Designing a minibinder for ubiquitin-related modifier 1

The target is ubiquitin-related modifier 1 from Pucciniales: MAEDDGQETVRTTESISEGQDLIDLKVEFGGGLETLFSNQNSLKIQLPKPHTIRHLVSLLSPQVRPQKSMSLFCSPGPEWDVKPGILPLVNDEDWELLEPSGMHALLKHGDNVMFISTLHGG

The starting binder is: SEAARRGLRISLAVVPRQIKMIAETRERMRQNAGKDGQKQRELEALLALIKRNLRGSMADAESHARQAGIPLESLRGIRRAVRAALQ

Folding the sequences together gives this model.
């Protein structure tokens, strides 16, 4: 029988998790929303699976400062819905134009996700 | 410039969302009419806020287009939609 050596030749690379589970994202804030993130205009985020906007929001929520202001950004988990006045853009495209759209939108390594407040000054 | 073109693209994504929010807020005001007076006042304040922000977003779009050398004529369709939403 032909030998299948693919599995047996795997190096002993213990502790290496599935490296493709993590994607790198640039996250930006606009319309005054950056004030909830210590006035940082951008952050770098490593997002494990699932690679959805909902999961990204769940990772961003604990970084809101002061933490009590998290409710200005999103609802509590497990929904993590962004507040109605916030528009996410993925590579400058409205998240509702994506397929799948909204909180289910899928992100890829290297994506730019901008959260921009469409309501401020109120 | 590239910054101005990006700013225009962002503003043009924001404007239609604000127009939709105006329509949704007006529908909520219709459904609440004659019911909860405090809720009606809150919806009226929300509508006014969205309208102010929409005017700002449209002005930003025009400013970005100017900076990018894009004729303001190219914005006439969205500007018309904004005027209709503000009525």
């Amino acid at each position: 029988m032909a030998e299948d050596d693919g599995q047996e030749t795997v190096r002993t690379t213990e502790s290496i998790s599935e490296g493709q589970d993590l994607i790198d994202l640039k996250v930006e804030f606009g319309g005054g929303l950056e004030t909830l993130f210590s006035n940082q205009n951008s952050l770098k985020i490593q997002l494990p699976k699932p690679h959805t906007i909902r999961h990204l929001v769940s990772l961003l929520s604990p970084q809101v400062r002061p933490q009590k202001s998290m409710s200005l950004f999103c609802s509590p988990g497990p929904e993590w819905d962004v507040k109605p006045g916030i528009l996410p853009l993925v590579n400058d495209e409205d998240w509702e134009l994506l397929e799948p759209s909204g909180m289910h939108a899928l992100l890829k390594h290297g994506d730019n996700v901008m959260f921009i407040s469409t309501l401020h000054g109120g | 410039s590239e910054a101005a073109r990006r700013g225009l693209r962002i503003s043009l994504a924001v404007v239609p969302r604000q127009i939709k929010m105006i329509a949704e807020t007006r529908e909520r005001m219709r459904q609440n009419a004659g019911k909860d007076g405090q809720k009606q006042r809150e919806l009226e304040a929300l509508l006014a806020l969205i309208k102010r922000n929409l005017r700002g977003s449209m002005a930003d779009a025009e400013s970005h287009a100017r900076q990018a050398g894009i004729p303001l004529e190219s914005l006439r369709g969205i500007r018309r939609a904004v005027r209709a939403a503000l009525q």

However plausible they seem, the structures and binding effects described here are computed predictions, not measurements.

Candidate 1. Claim: the I50F variant is predicted to be a better binder than the starting design. Agree or disagree?

Result: Disagree; it is predicted to bind far worse. I50, on the binder's second helix, rests against target L119, and with phenylalanine there the binder cannot be placed reliably on the target. The aromatic ring is probably too bulky for this spot.

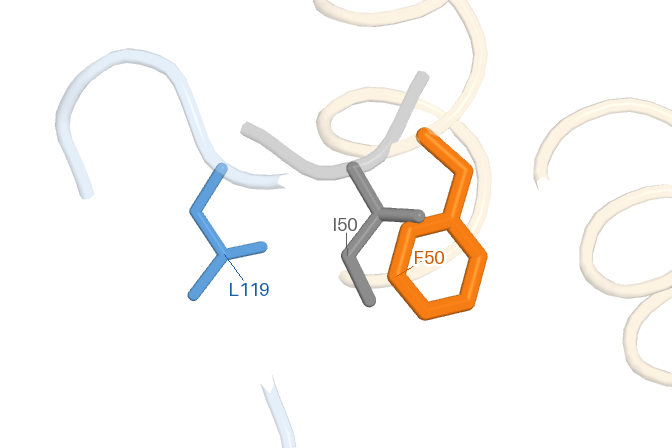
I50F beside target L119, with the old side chain gray, the new one orange and target residues blue. Dashes in these pictures mark polar contacts in a single prediction; the description keeps to bonds found in a majority of the models.

Candidate 2. Does R17M disrupt the binder's association with the target?

Result: Yes, predicted association is severely disrupted. R17, on the binder's first helix, lies against target L87 and forms a salt bridge with target D94. Methionine touches target G85, I86 and L87 but cannot pair with an acid. Binder M21 also gains target G85, while binder L49 leaves target L119. Extra packing apparently cannot replace the positive charge.

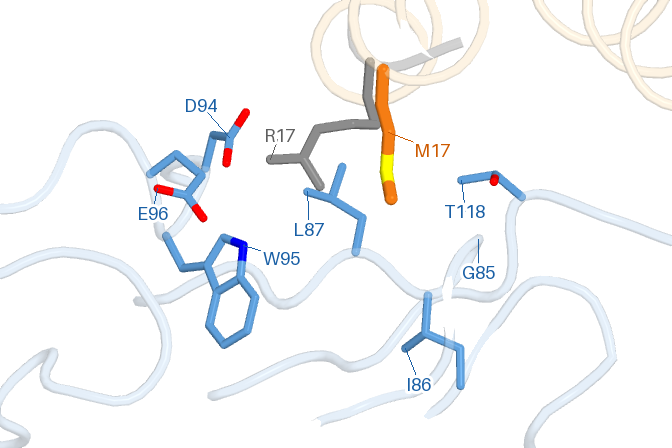
R17M with target G85, I86, L87, D94 and E96.

Candidate 3. Does the R6H variant bind the target less well than the running best?

Result: Yes, it is predicted to bind far less well. R6, early in the binder's first helix, forms salt bridges with target E28 and D92 and also leans on the latter. The histidine variant has no dependable binding geometry. Being shorter and mostly uncharged, histidine is probably a poor partner for these acids.

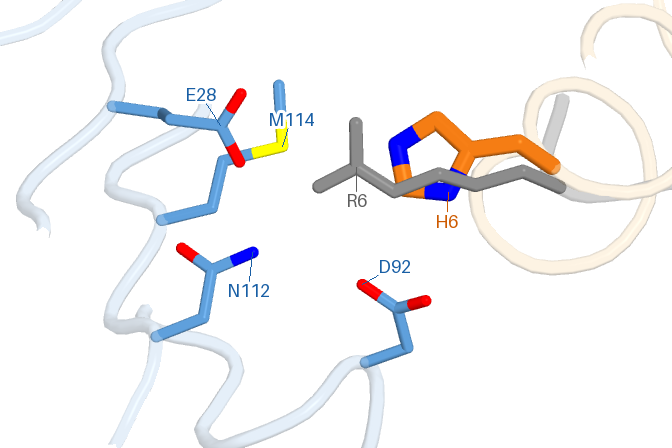
R6H, laid onto the earlier design's pose, with target E28, D92, N112 and M114.

Candidate 4. Claim: the G56E variant is a better predicted binder than the running best. Agree or disagree?

Result: Agree, it is predicted to bind better, and G56E is carried forward. Neither residue at this second-helix position holds a lasting contact with the target, though binder R6 gains a hydrogen bond to target N112. Glutamate favors a helix more than glycine does, so the benefit may come from a steadier binder.

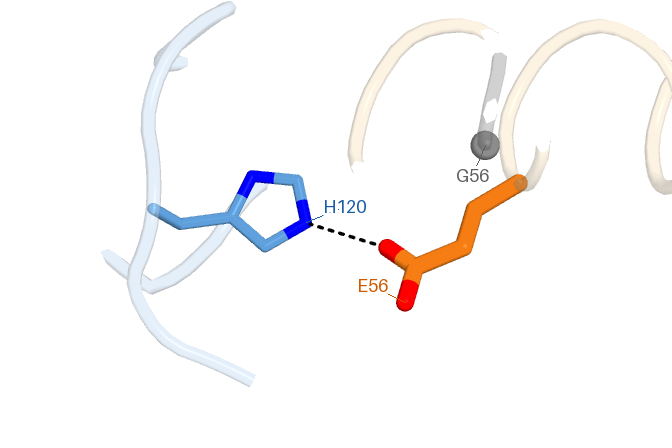
G56E with target H120.

Candidate 5. Does R6Y disrupt association with the target?

Result: Yes, modelled association is much weaker. Binder R6 gives up its salt bridges to target E28 and D92 and its hydrogen bond to target N112, and tyrosine settles against target M114 instead. Binder I10 also trades target L89 for I116. As with histidine, a ring seems no substitute for a long, charged side chain.

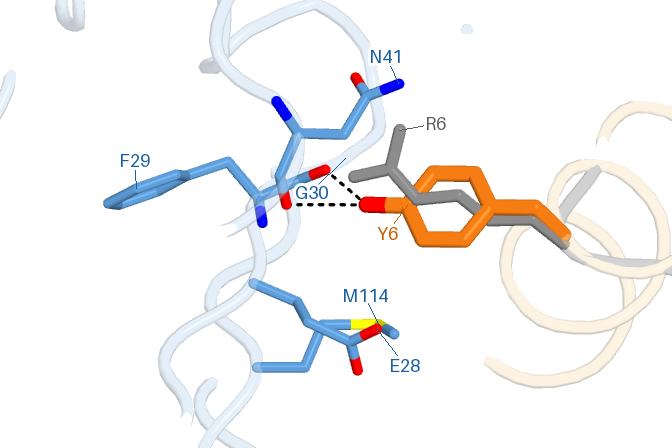
R6Y, with the old binder laid onto the new pose, near target E28, F29, G30, N41 and M114.

Candidate 6. Does the S74N variant bind less well than the running best?

Result: Yes, it is expected to bind less well. Position 74 lies on the binder's third helix, where neither serine nor asparagine consistently touches the target. The contacts do not explain the loss.

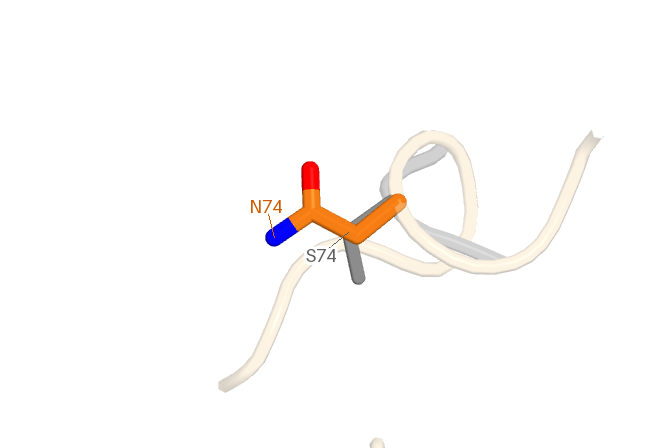
S74N, with no target residue close enough to draw.

Candidate 7. Claim: the R17K variant is predicted to bind better than the running best. Agree or disagree?

Result: Agree, predicted binding improves, and R17K joins G56E in the running best. Lysine keeps arginine's contact with target L87 and its salt bridge to target D94, and adds a bridge to target E96, although binder R6 loses its hydrogen bond to target N112. Set beside R17M, this suggests that positive charge matters near these acids and that lysine places it better.

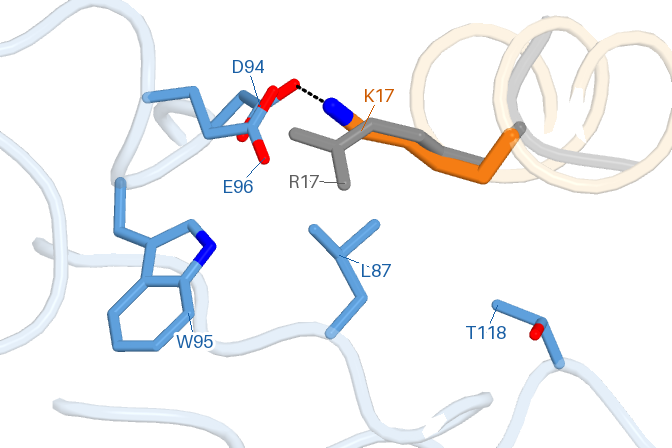
R17K with target L87, D94, W95, E96 and T118.

Candidate 8. Does R6I disrupt the binder's association with the target?

Result: Yes, the predicted disruption is large. Where binder R6 pairs with target E28 and D92, isoleucine offers only a short, branched hydrocarbon, and no convincing complex emerges. Lost charge and reach are again the likely cause.

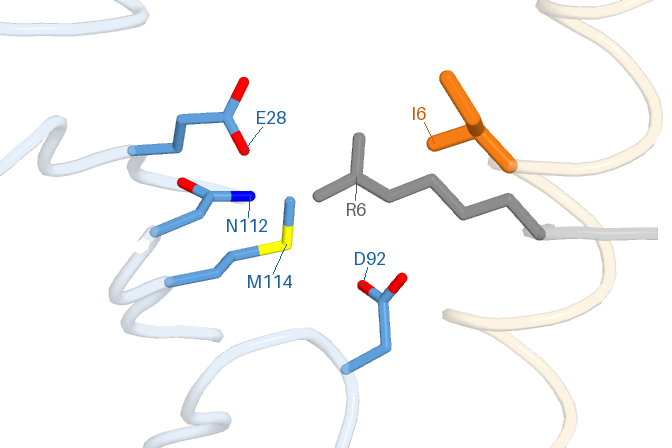
R6I with target E28, D92, N112 and M114.

Candidate 9. Does the R79M variant bind the target less well than the running best?

Result: No, it is predicted to bind about as well, and the running best is unchanged. Neither arginine nor methionine steadily engages the target from this site on the third helix, which may be why this charge is dispensable.

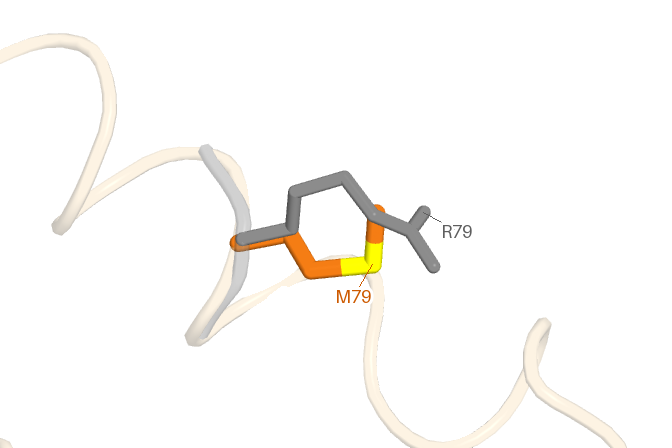
R79M, with no target residue near enough to show.

Candidate 10. Claim: A13S makes a better predicted binder than the running best. Agree or disagree?

Result: Disagree; computed binding is far worse. A13, on the binder's first helix, only grazes target L87 and L89. Serine brushes target D92 instead, the binder shifts, and binder R6 no longer lies snugly against that aspartate. A hydroxyl is probably unwelcome beside the leucines, so even a light contact can mark a sensitive position.

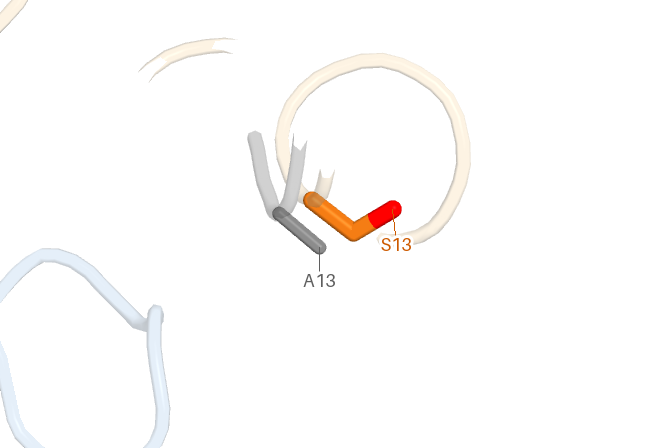
A13S, with the old binder laid onto the new pose and no target residue close enough to draw.

Candidate 11. Does N53E disrupt association with the target?

Result: Yes, predicted association suffers greatly. N53, on the binder's second helix, hydrogen bonds to the backbone of target H120. Glutamate lies against target L119 and H120 without making that bond. An amide can donate a hydrogen bond whereas a carboxylate cannot, which may account for the difference.

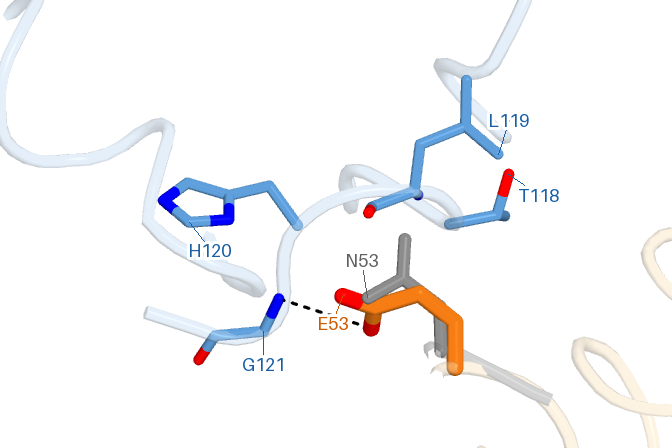
N53E with target T118, L119, H120 and G121.

Candidate 12. Does the S63E variant bind less well than the running best?

Result: No, modelled binding is about equal, and the mutation is not kept. This second-helix position has no persistent target contact before or after, so the added charge presumably has little to act on.

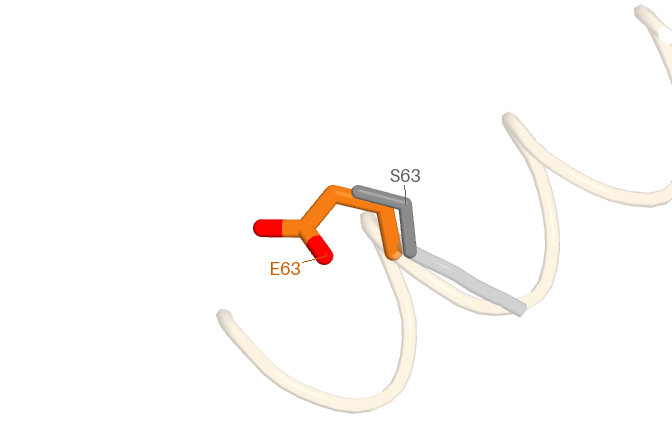
S63E, with no target residue within drawing range.

Candidate 13. Claim: the R9E variant is a better predicted binder than the running best. Agree or disagree?

Result: Disagree; it is expected to bind far worse. R9, on the binder's first helix, forms a salt bridge with target D92, and reversing its charge leaves the binder's placement uncertain. Glutamate probably repels the aspartate that arginine attracts.

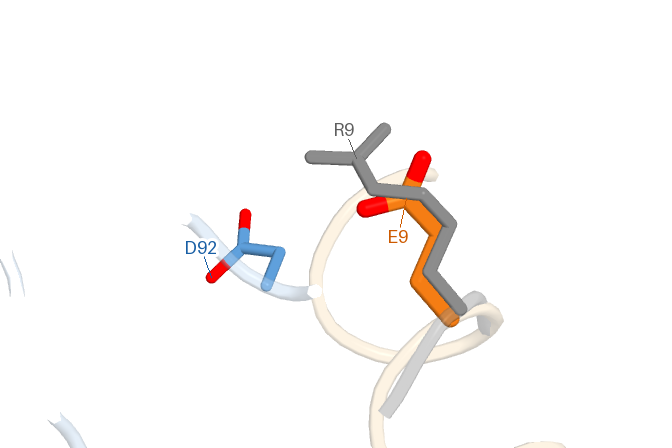
R9E, laid onto the earlier design's pose, with target D92.

Candidate 14. Does R9N disrupt the binder's association with the target?

Result: Yes, predicted association weakens, though less than with R9E. Asparagine loses the salt bridge to target D92 and finds no stable contact in its place. Together, the two variants suggest that removing the attraction is costly and turning it into repulsion is costlier.

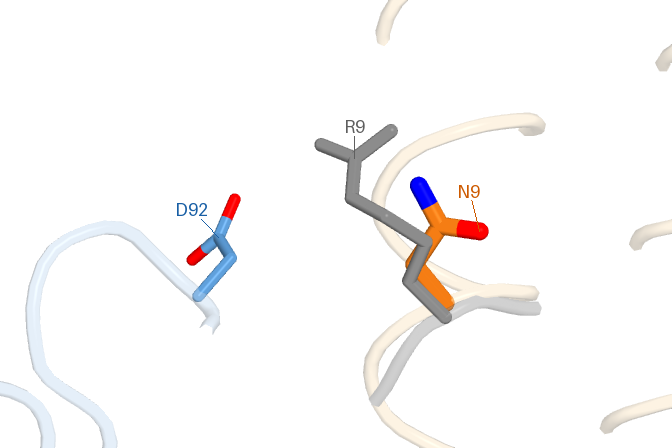
R9N with target D92.

Candidate 15. Does the Q18N variant bind the target less well than the running best?

Result: Yes, it is predicted to bind much less well. Q18, on the binder's first helix, hydrogen bonds to the backbone of target T118, a residue that asparagine hardly reaches. The amide is the same but the side chain is one carbon shorter, so length appears to be decisive.

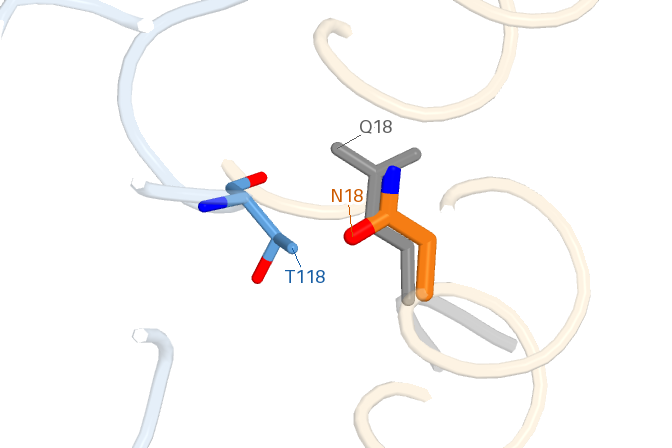
Q18N with target T118.

Candidate 16. Claim: the R6S variant is predicted to bind better than the running best. Agree or disagree?

Result: Disagree; predicted binding is far worse. Serine is small and polar, but it cannot reproduce the salt bridges from binder R6 to target E28 and D92, and the variant finds no trustworthy fit. Polarity without charge or length seems insufficient here.

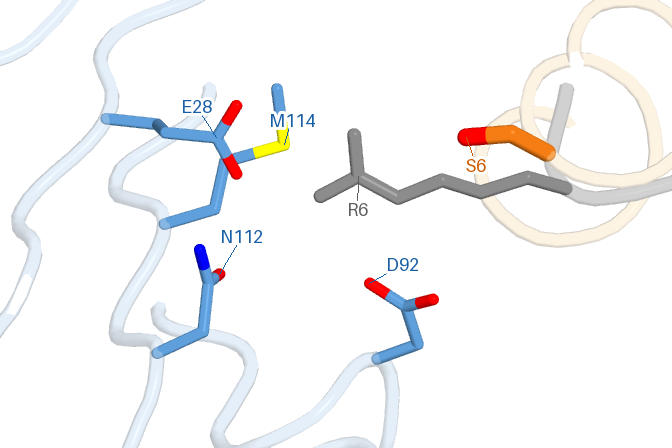
R6S, laid onto the earlier design's pose, with target E28, D92, N112 and M114.

Candidate 17. Does P16R disrupt association with the target?

Result: No, association is predicted to be promoted, and P16R is carried forward with G56E and R17K. Neither proline nor arginine keeps a target contact at this first-helix position. Its neighbor, binder K17, gains a hydrogen bond to the backbone of target P84 while losing its contact with target L87 and its salt bridge to target D94. Proline interrupts helical hydrogen bonding, so replacing it may regularize the helix and redirect K17.

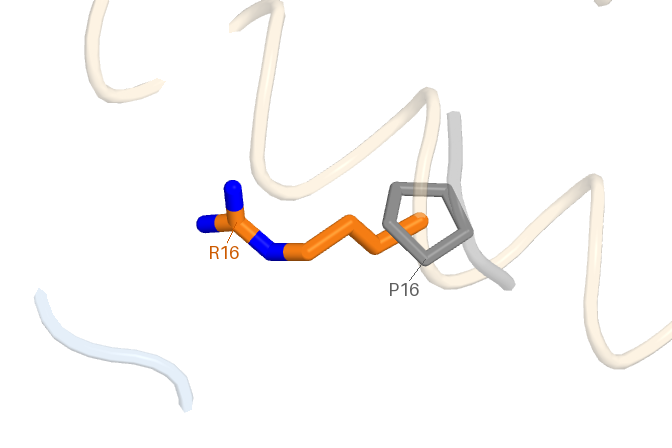
P16R, with no target residue close enough to show.

Candidate 18. Does the Q18T variant bind less well than the running best?

Result: Yes, it is computed to bind less well. Threonine only skims target T118, losing glutamine's hydrogen bond to that backbone. Binder N53 moves its own bond from the backbone of target H120 to that of T118, which may partly compensate. Like asparagine, threonine seems too short for position 18.

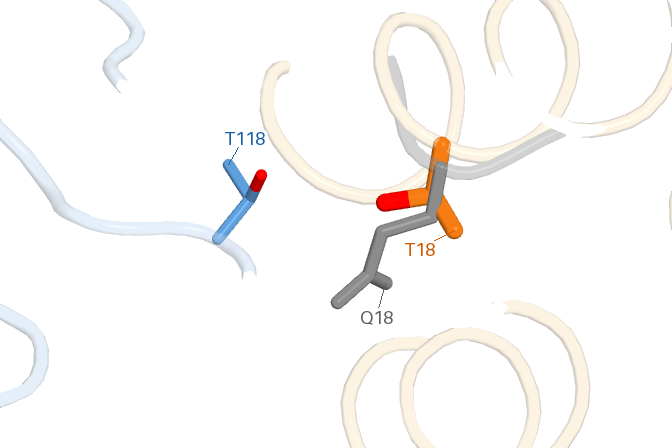
Q18T with target T118.

The overall best design is P16R+R17K+G56E, which has a confidently modelled interface and is predicted to bind far better than the start: SEAARRGLRISLAVVRKQIKMIAETRERMRQNAGKDGQKQRELEALLALIKRNLRESMADAESHARQAGIPLESLRGIRRAVRAALQ

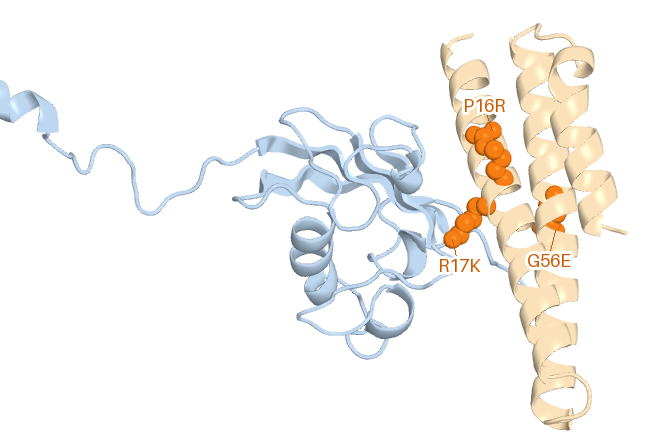
The final complex, with the target pale blue, the binder pale orange and the side chains that differ from the start as orange spheres.

The predictions favor a binder that meets this target's acids with long, positive side chains. Binder R6 pairs with target E28 and D92, and histidine, tyrosine, isoleucine and serine all fare far worse there. Binder R9 also pairs with target D92. At binder position 17, lysine is favored over arginine, and arginine over methionine. In the final model, however, K17 contacts target P84 and T118, so no particular salt bridge from this position appears essential.

The favored design also keeps nonpolar side chains against the target's strands and loops: binder I10 on target L89 and M114, binder V14 on target I116 and T118, binder M21 on target G85 and L119, and binder I50 on target L119. Of these, only position 50 is tested, and it prefers isoleucine to phenylalanine. Binder position 13 prefers alanine to serine. Along the target's tail, the predictions favor binder Q18 and N53, whose amides bond to the backbone of target T118 and H120 respectively.

Away from direct contact, the predictions reward replacing the binder's helical P16 and G56, plausibly because the new residues steady the helices. They disfavor removing or reversing the positive charges that face the target, adding aromatic bulk at binder position 50, placing a hydroxyl at 13, shortening the side chain at 18, and putting an acid at 53.